The starting design was an antibody Fv, made of heavy-chain (HC) and light-chain (LC) variable domains, directed against a bacterial UBP-type domain-containing protein.

Target sequence: MPAPTATPQADRCQECGSTWNLRLCATCGHVGCCESQHGDARTHALASGHPVIYQMPAESGFIWCYAERRYVG

Starting design: VH: QVQLVQSGAEVKKPGSSVKVSCKASGYTFDDYYLHWVRQAPGQGLEWIGVINPGNDEDAYNQKFKGRATITADKSTSTAYMELSSLRSEDTAVYYCARIPPYYTDDKGSFDVWGQGTLVTVSS VL: QIQLTQSPSSLSASVGDRVTITCSASSSLHYVYWYQQKPGKAPKAWIYKTSNLESGVPSRFSGSGSGTDYTLTISSLQPEDFATYYCQQNYYSPITFGGGTKVEIK

Structure prediction before any mutation:
């Protein structure tokens, strides 16, 4: 299973400040909240074109690809 | 030969809606994320949202959530942006623009733009 | 949302001048993108990921920066360079653009 290549750039959602159900962008280290909150991680992924996120903590979380709409790992 | 061709200028009254089209040619429509960006007269650029035409996933600038709707019709290679409850401050040139797929060239820039559609909102 | 502040908002310069445009972000970014726009036309991609020139962009253009501070430099201004330049970020959602820098003939 691939380890994340990007370091988390925050300990909370960088748009709204949420501290739970966070997602890490595998490409750039953006940290955003899940879709049950504001969906900031999803919006970043679509807007930036960076398709892969990790559930945080990234060492044990799931890996999701928005472009393929599937879990990866 | 790669191009995005938008629908023509529109004049709208406050409170109405507008739907702008963006027809793609010269590339595989489903593979490129398509964005909408607007520019008020004499002003800078403002991002509205994005769609992945391959799976219809869309996302919006929070400022426009609830008013903007972005859709794609794969059969005609055409994306649409509809903005409702129009106000005078929505007067702008509306652009569609694409970003290359991450797996071909991860540049991340808006590499092709439509010609723009002027939407004028006046009473 | 992330504010990108471009400076100056406009400038007048002569052919041959060295021109420097700044883009200052309200929070640290990964990259910025630059676009050139001429009146009545859509923006054109110009510099991607801070320092990489798009195809067809003359080598007199360069980009640099990191963190919150980024620049676009034209080493020797040419007549075709008179335009408005916008910086853009996609690290934070929503995507935001700078207010633009208009480069005019002196």
């Amino acid at each position: 299973m691939p380890a994340p290549t990007a370091t988390p750039q925050a300990d909370r959602c960088q748009e709204c400040g949420s501290t739970w159900n966070l997602r890490l962008c595998a490409t750039c280290g953006h940290v955003g909240c899940c879709e049950s909150q504001h969906g900031d991680a999803r919006t970043h992924a679509l807007a930036s074109g960076h398709p892969v996120i990790y559930q945080m903590p990234a060492e044990s979380g799931f890996i999701w690809c928005y472009a393929e709409r599937r879990y990866v790992g | 030969q790669v191009q995005l061709v938008q629908s023509g200028a529109e004049v709208k009254k406050p409170g109405s809606s507008v739907k702008v089209s963006c027809k793609a040619s010269g590339y595989t429509f489903d593979d490129y994320y398509l964005h909408w960006v607007r520019q008020a007269p004499g002003q800078g650029l403002e991002w509205i949202g994005v769609i992945n035409p391959g799976n219809d996933e869309d996302a919006y600038n929070q400022k426009f959530k609830g008013r903007a709707t972005i859709t794609a019709d794969k059969s005609t290679s055409t994306a649409y942006m509809e903005l409702s409850s129009l106000r005078s401050e929505d007067t702008a040139v509306y652009y569609c623009a694409r970003i290359p797929p991450y797996y071909t060239d991860d540049k991340g820039s808006f590499d092709v733009w439509g010609q723009g559609t002027l939407v004028t909102v006046s009473s | 949302q992330i504010q990108l502040t471009q400076s100056p908002s406009s400038l007048s310069a002569s052919v041959g001048d060295r021109v420097t445009i700044t883009c200052s972000a309200s929070s640290s970014l990964h990259y910025v993108y630059w676009y050139q726009q001429k009146p009545g036309k859509a923006p054109k991609a110009w510099i991607y990921k801070t320092s990489n020139l798009e195809s067809g962009v003359p080598s007199r253009f360069s980009g640099s920066g990191s963190g919150t501070d980024y620049t676009l430099t034209i080493s020797s201004l040419q007549p075709e360079d008179f335009a408005t330049y916008y910086c853009q970020q996609n690290y934070y959602s929503p995507i935001t653009f700078g207010g633009g820098t208009k480069v005019e003939i002196k």

All structures were modelled, and every effect on binding is an estimate that has not been tested in the laboratory. Residues are numbered sequentially along each chain, not by an antibody scheme.

The Fv sat over the target helix running from Arg42 to Ser48. HC Tyr33, Val50 and Ala59 surrounded target Leu46, while HC His35, HC Trp47 and LC Ile95 covered target Ala47. On one flank, HC Glu57 formed salt bridges with target Arg42 and Arg69. On the other, CDR-L3 lay against target Gln14, Glu15, His30 and His44.

## HC A59L

The binder bearing HC A59L was predicted to underperform the starting design. Ala59, in CDR-H2, had rested its methyl group against target Thr43 and Leu46. The variant could not be placed reliably on the target, but leucine was plausibly too bulky so close to the helix.

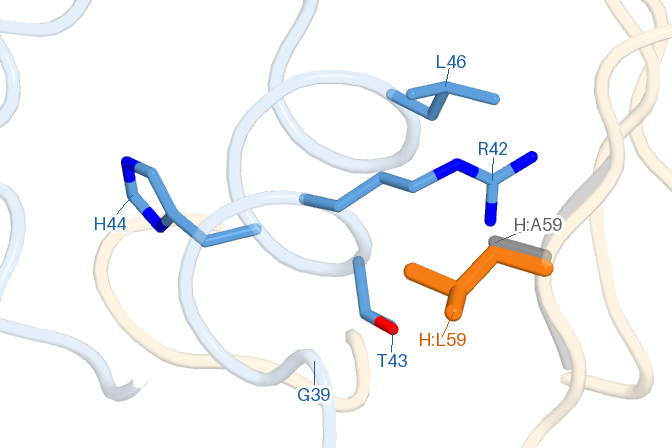
HC A59L, overlaid on the earlier pose near target Thr43 and Leu46, with the old side chain gray, the new one orange and target residues blue. Only one of the repeated predictions is pictured each time, with dashes for its possible hydrogen bonds; the text goes by what most predictions agree on, which may be fewer bonds.

## HC E57Q

HC E57Q was evaluated next, and the result was a looser predicted binder than the starting design. Glu57, in CDR-H2, had paired with target Arg42 and Arg69. No dependable pose emerged. Glutamine keeps roughly the shape of glutamate but cannot form salt bridges, which suggests that the charge mattered.

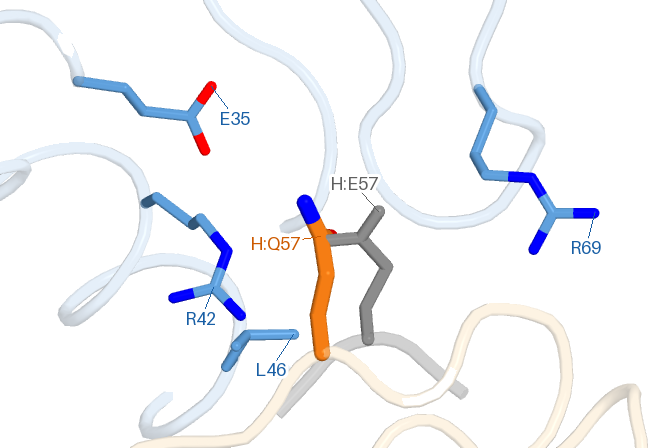
HC E57Q with target Glu35, Arg42, Leu46 and Arg69.

## LC S93K

With LC S93K, predicted affinity diminished relative to the starting design. Ser93, in CDR-L3, had touched target Glu15 and Thr43 and made a backbone hydrogen bond to Glu15. Although lysine could in principle pair with that glutamate, its length may have been hard to accommodate. The modelled complex was too uncertain to confirm this.

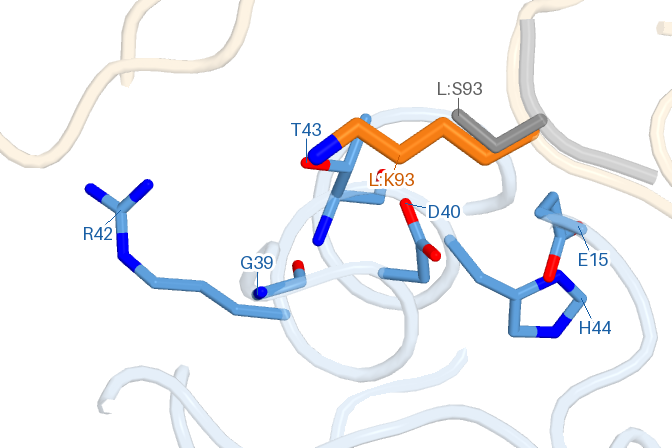
LC S93K, overlaid on the earlier pose near target Glu15, Asp40, Thr43 and His44.

## HC A59S

Weaker binding was computed for HC A59S. Serine adds only a hydroxyl to the alanine that had met target Thr43 and Leu46, yet the variant had no well-defined placement. Together with the leucine result, this suggested a site suited to a side chain both small and nonpolar.

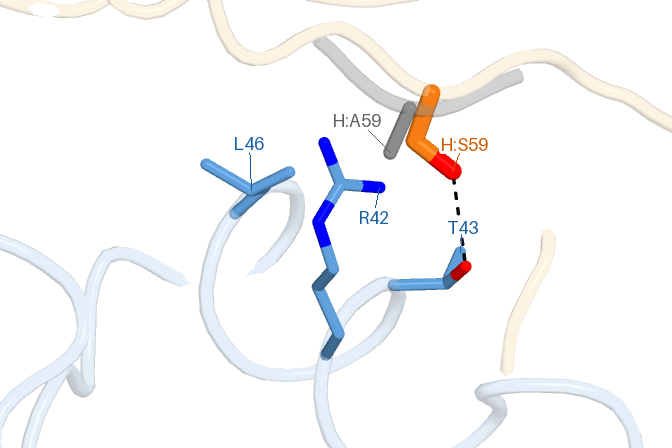
HC A59S with target Arg42, Thr43 and Leu46.

## HC Y33Q

The HC Y33Q variant's predicted grip on the target was looser than before. Tyr33, in CDR-H1, had lain across target Leu46 and Gly49. Glutamine's contacts could not be established, but a flexible amide would probably replace little of the ring's broad packing surface.

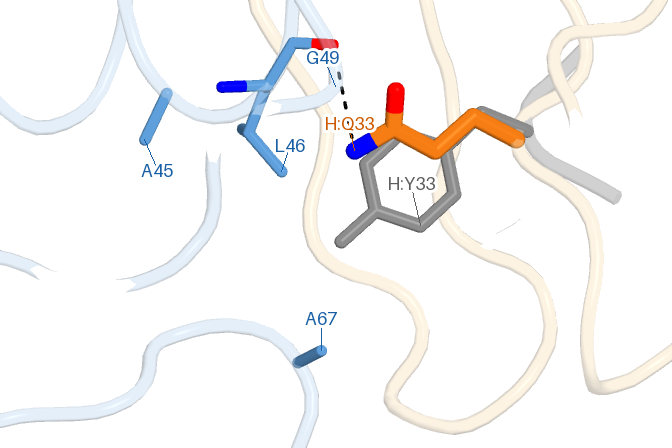
HC Y33Q with target Ala45, Leu46, Gly49 and Ala67.

## HC H35K with LC Y91W

The mutant combining HC H35K and LC Y91W was expected to bind less avidly than the starting design. HC His35 had covered target Ala47. LC Tyr91 had contacted target Gln9, Gln14, Cys28 and His30, with a backbone hydrogen bond to His44. A charge beside the alanine or an oversized ring in CDR-L3 could each have been costly, but the swaps came together and gave no trustworthy pose, so neither could be singled out.

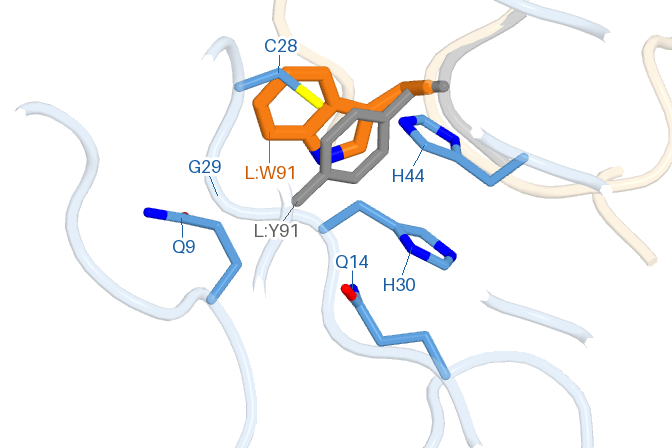
LC Y91W, overlaid on the earlier pose near target Gln9, Gln14, Cys28 and His30.

## HC N55Y

The binder bearing HC N55Y was predicted to perform about as well as the starting design. Asn55, in CDR-H2, had hydrogen-bonded to the backbone of target Tyr66 and leaned on Arg69. Tyrosine gave up that bond and lay against target Glu68 and Arg69, so added packing may have offset the loss. The swap was not kept.

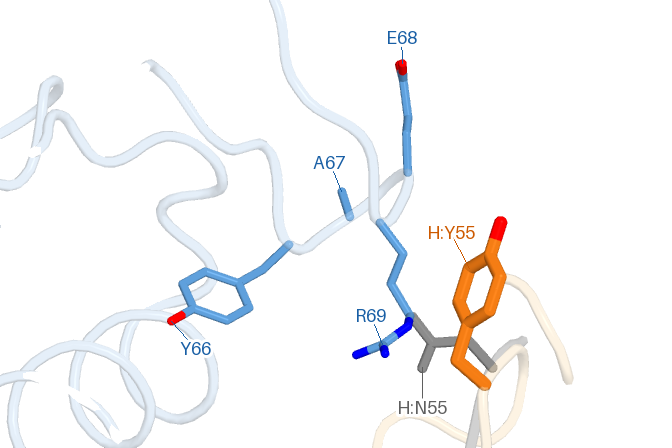
HC N55Y with target Tyr66, Ala67, Glu68 and Arg69.

## LC Y91R

Evaluation of LC Y91R gave a looser predicted binder than the starting design. Tyrosine had spread over target Gln9, Gln14, Cys28 and His30, whereas arginine's position remained unresolved. None of those residues is acidic, so a long, positive side chain may have lacked a partner.

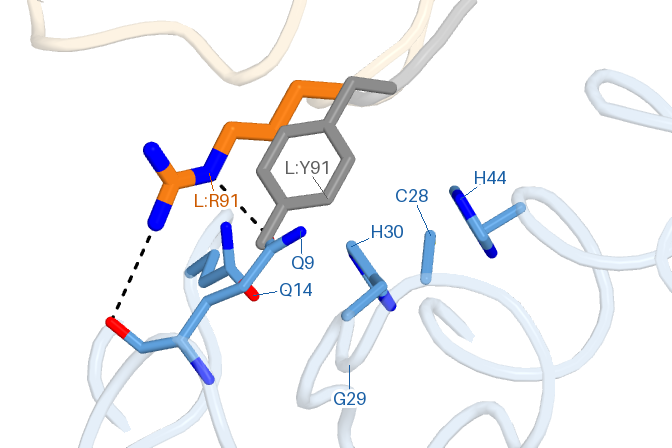
LC Y91R with target Gln9, Gln14, Cys28, His30 and His44.

## LC N90D

With LC N90D, predicted affinity fell below that of the starting design. Asn90, in CDR-L3, had sat against target Ser48 at the end of the helix. Modelling did not settle on an arrangement for the variant. Since aspartate is nearly the same size, the likely cost was partly burying a charge or losing a hydrogen-bond donor.

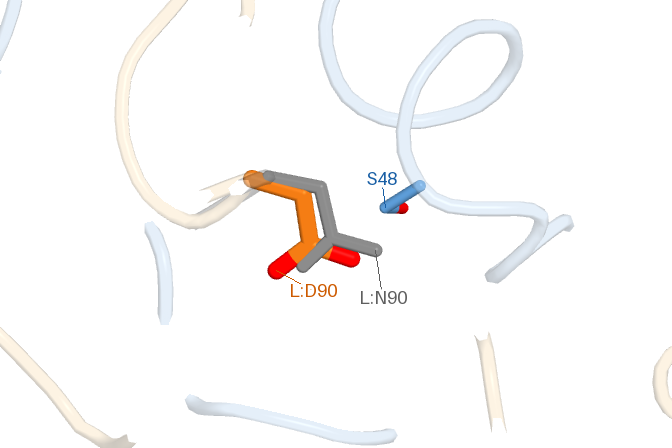
LC N90D with target Ser48.

## HC N52L

Tighter binding was computed for HC N52L. Asn52, in CDR-H2, had only grazed target Ala67, whereas leucine packed against it, plausibly because a hydrocarbon side chain suits a methyl group better than an amide does. Elsewhere, HC Glu57 gained contact with target Leu46, and LC Ser93 gained a hydrogen bond to the backbone of target His44. This variant became the best design so far, and N52L was carried forward.

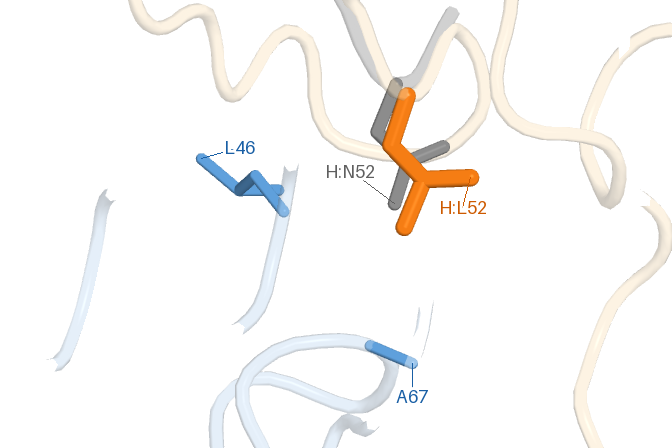
HC N52L with target Leu46 and Ala67.

## LC I95Q

The LC I95Q variant's predicted grip was far looser than that of the best design so far. Ile95, in CDR-L3, had helped HC His35 and Trp47 enclose target Ala47. No credible complex was obtained, but a polar amide probably disrupted this largely nonpolar pocket.

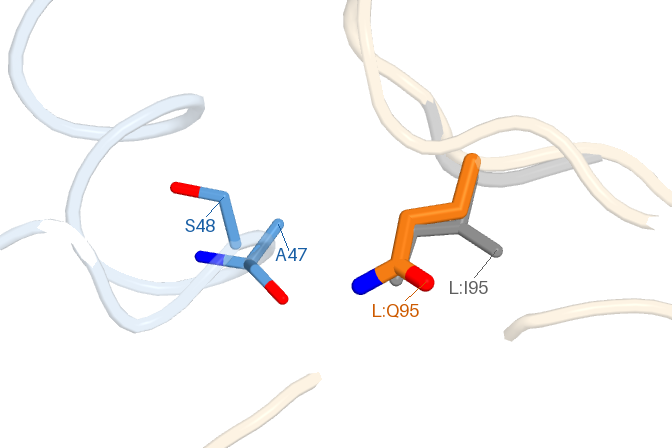
LC I95Q, overlaid on the earlier pose near target Ala47 and Ser48.

## HC Y33H

The HC Y33H mutant was expected to bind far less avidly than the best design so far. Histidine kept an aromatic ring where tyrosine had covered target Leu46 and Gly49, but its own contacts could not be assigned. As with glutamine, a smaller, more polar side chain appeared to be a poor substitute.

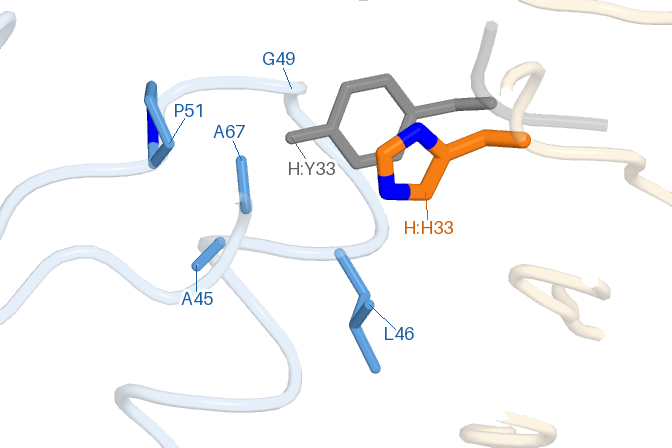
HC Y33H with target Leu46, Gly49, Pro51 and Ala67.

## LC S93Q

The binder bearing LC S93Q was predicted to underperform the best design so far by a wide margin. Ser93 had fitted against target Glu15 and Thr43, hydrogen-bonding to Glu15 and the His44 backbone. The variant's pose was uncertain. Because neutral glutamine fared poorly as well as lysine, length seemed a likelier problem than charge alone.

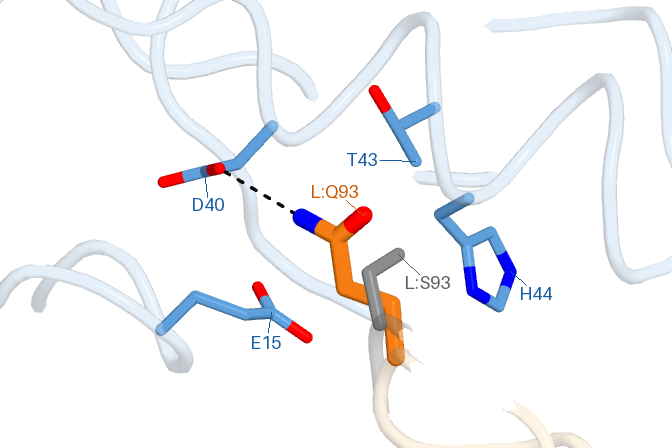
LC S93Q with target Glu15, Asp40, Thr43 and His44.

## LC Y92I with LC S93N

LC Y92I and S93N were evaluated together, giving a binder predicted to be about as tight as the best design so far. Ile92 kept tyrosine's contact with target Gln14 and also reached Glu15. Asn93 retained serine's interactions, adding packing against target His44 and hydrogen bonds to Glu15 and the Asp40 backbone.

Asparagine, shorter than glutamine or lysine, thus appeared to fit, at least beside Ile92. The contacts did not explain why the richer network brought no gain, and neither swap was kept.

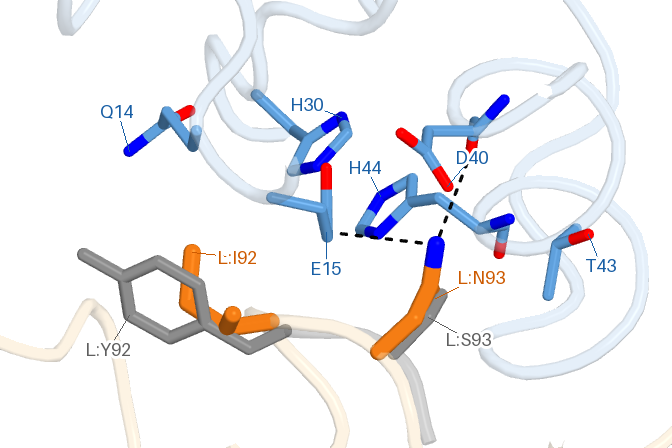
LC Y92I and S93N with target Gln14, Glu15, Asp40, Thr43 and His44.

## LC H30N

With LC H30N, predicted affinity improved over the best design so far. LC His30, in CDR-L1, had rested on target Cys28, which the smaller asparagine scarcely reached. No new interaction appeared, so the contacts did not account for the improvement. The swap was carried forward alongside HC N52L.

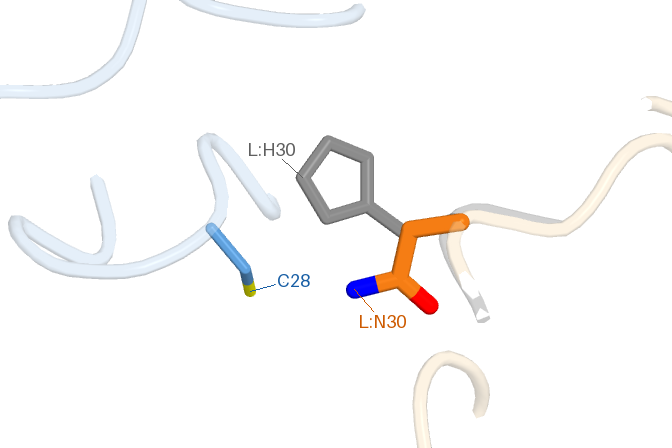
LC H30N with target Cys28.

## LC Y91L with LC Y92K

For LC Y91L with Y92K, computed binding was tighter than for the best design so far. Leu91 kept the contact with target His30 and the backbone hydrogen bond to His44. It shed tyrosine's contacts with target Gln9, Gln14 and Cys28, including a hydrogen bond to Gln14 present by this stage. Lys92 still lay against target Gln14 and added a hydrogen bond to its backbone, while LC Ser93 lost its bond to the target His44 backbone.

The new hydrogen bond or an easier fit without the two rings may have helped, but neither swap was tested alone. Both were kept.

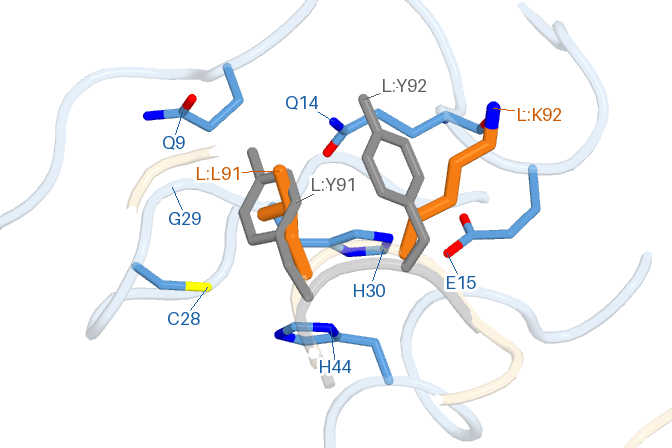
LC Y91L and Y92K with target Gln9, Gln14, Cys28, His30 and His44.

## The resulting design

The best design overall carried HC N52L and LC H30N, Y91L and Y92K. It was predicted to bind far better than the starting design, and its interface was modelled with moderate confidence.

Final design: VH: QVQLVQSGAEVKKPGSSVKVSCKASGYTFDDYYLHWVRQAPGQGLEWIGVILPGNDEDAYNQKFKGRATITADKSTSTAYMELSSLRSEDTAVYYCARIPPYYTDDKGSFDVWGQGTLVTVSS VL: QIQLTQSPSSLSASVGDRVTITCSASSSLNYVYWYQQKPGKAPKAWIYKTSNLESGVPSRFSGSGSGTDYTLTISSLQPEDFATYYCQQNLKSPITFGGGTKVEIK

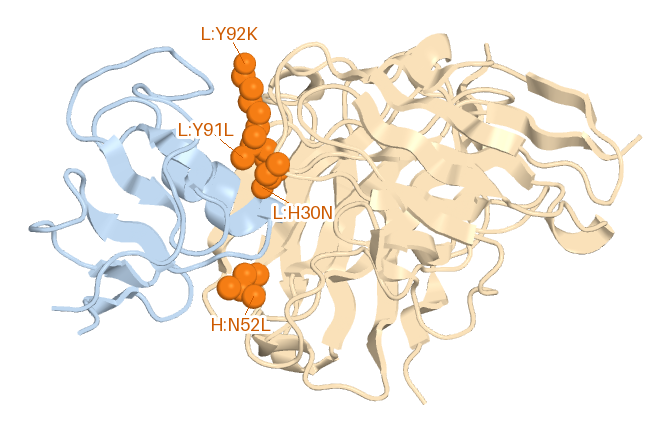
The whole final complex, with the target pale blue, the binder pale orange and side chains that differ from the start as orange spheres.

The predictions favored a close, largely nonpolar fit around target Leu46 and Ala47: tyrosine at HC 33, alanine at HC 59 and isoleucine at LC 95. HC His35, Trp47 and Val50 completed that surface, though none was varied alone. Beside it, they favored a negative charge at HC 57 for target Arg42 and Arg69, and a hydrophobic leucine at HC 52 for target Ala67.

On the other flank, they favored a short polar residue at LC 93, neutral asparagine at LC 90 and LC 30, and leucine paired with lysine at LC 91 and 92, with the backbone hydrogen bonds to target Glu15 and His44 preserved. They argued against more polar replacements around the helix, extra bulk at HC 59, neutralizing HC 57, aspartate at LC 90, arginine at LC 91 and long side chains at LC 93.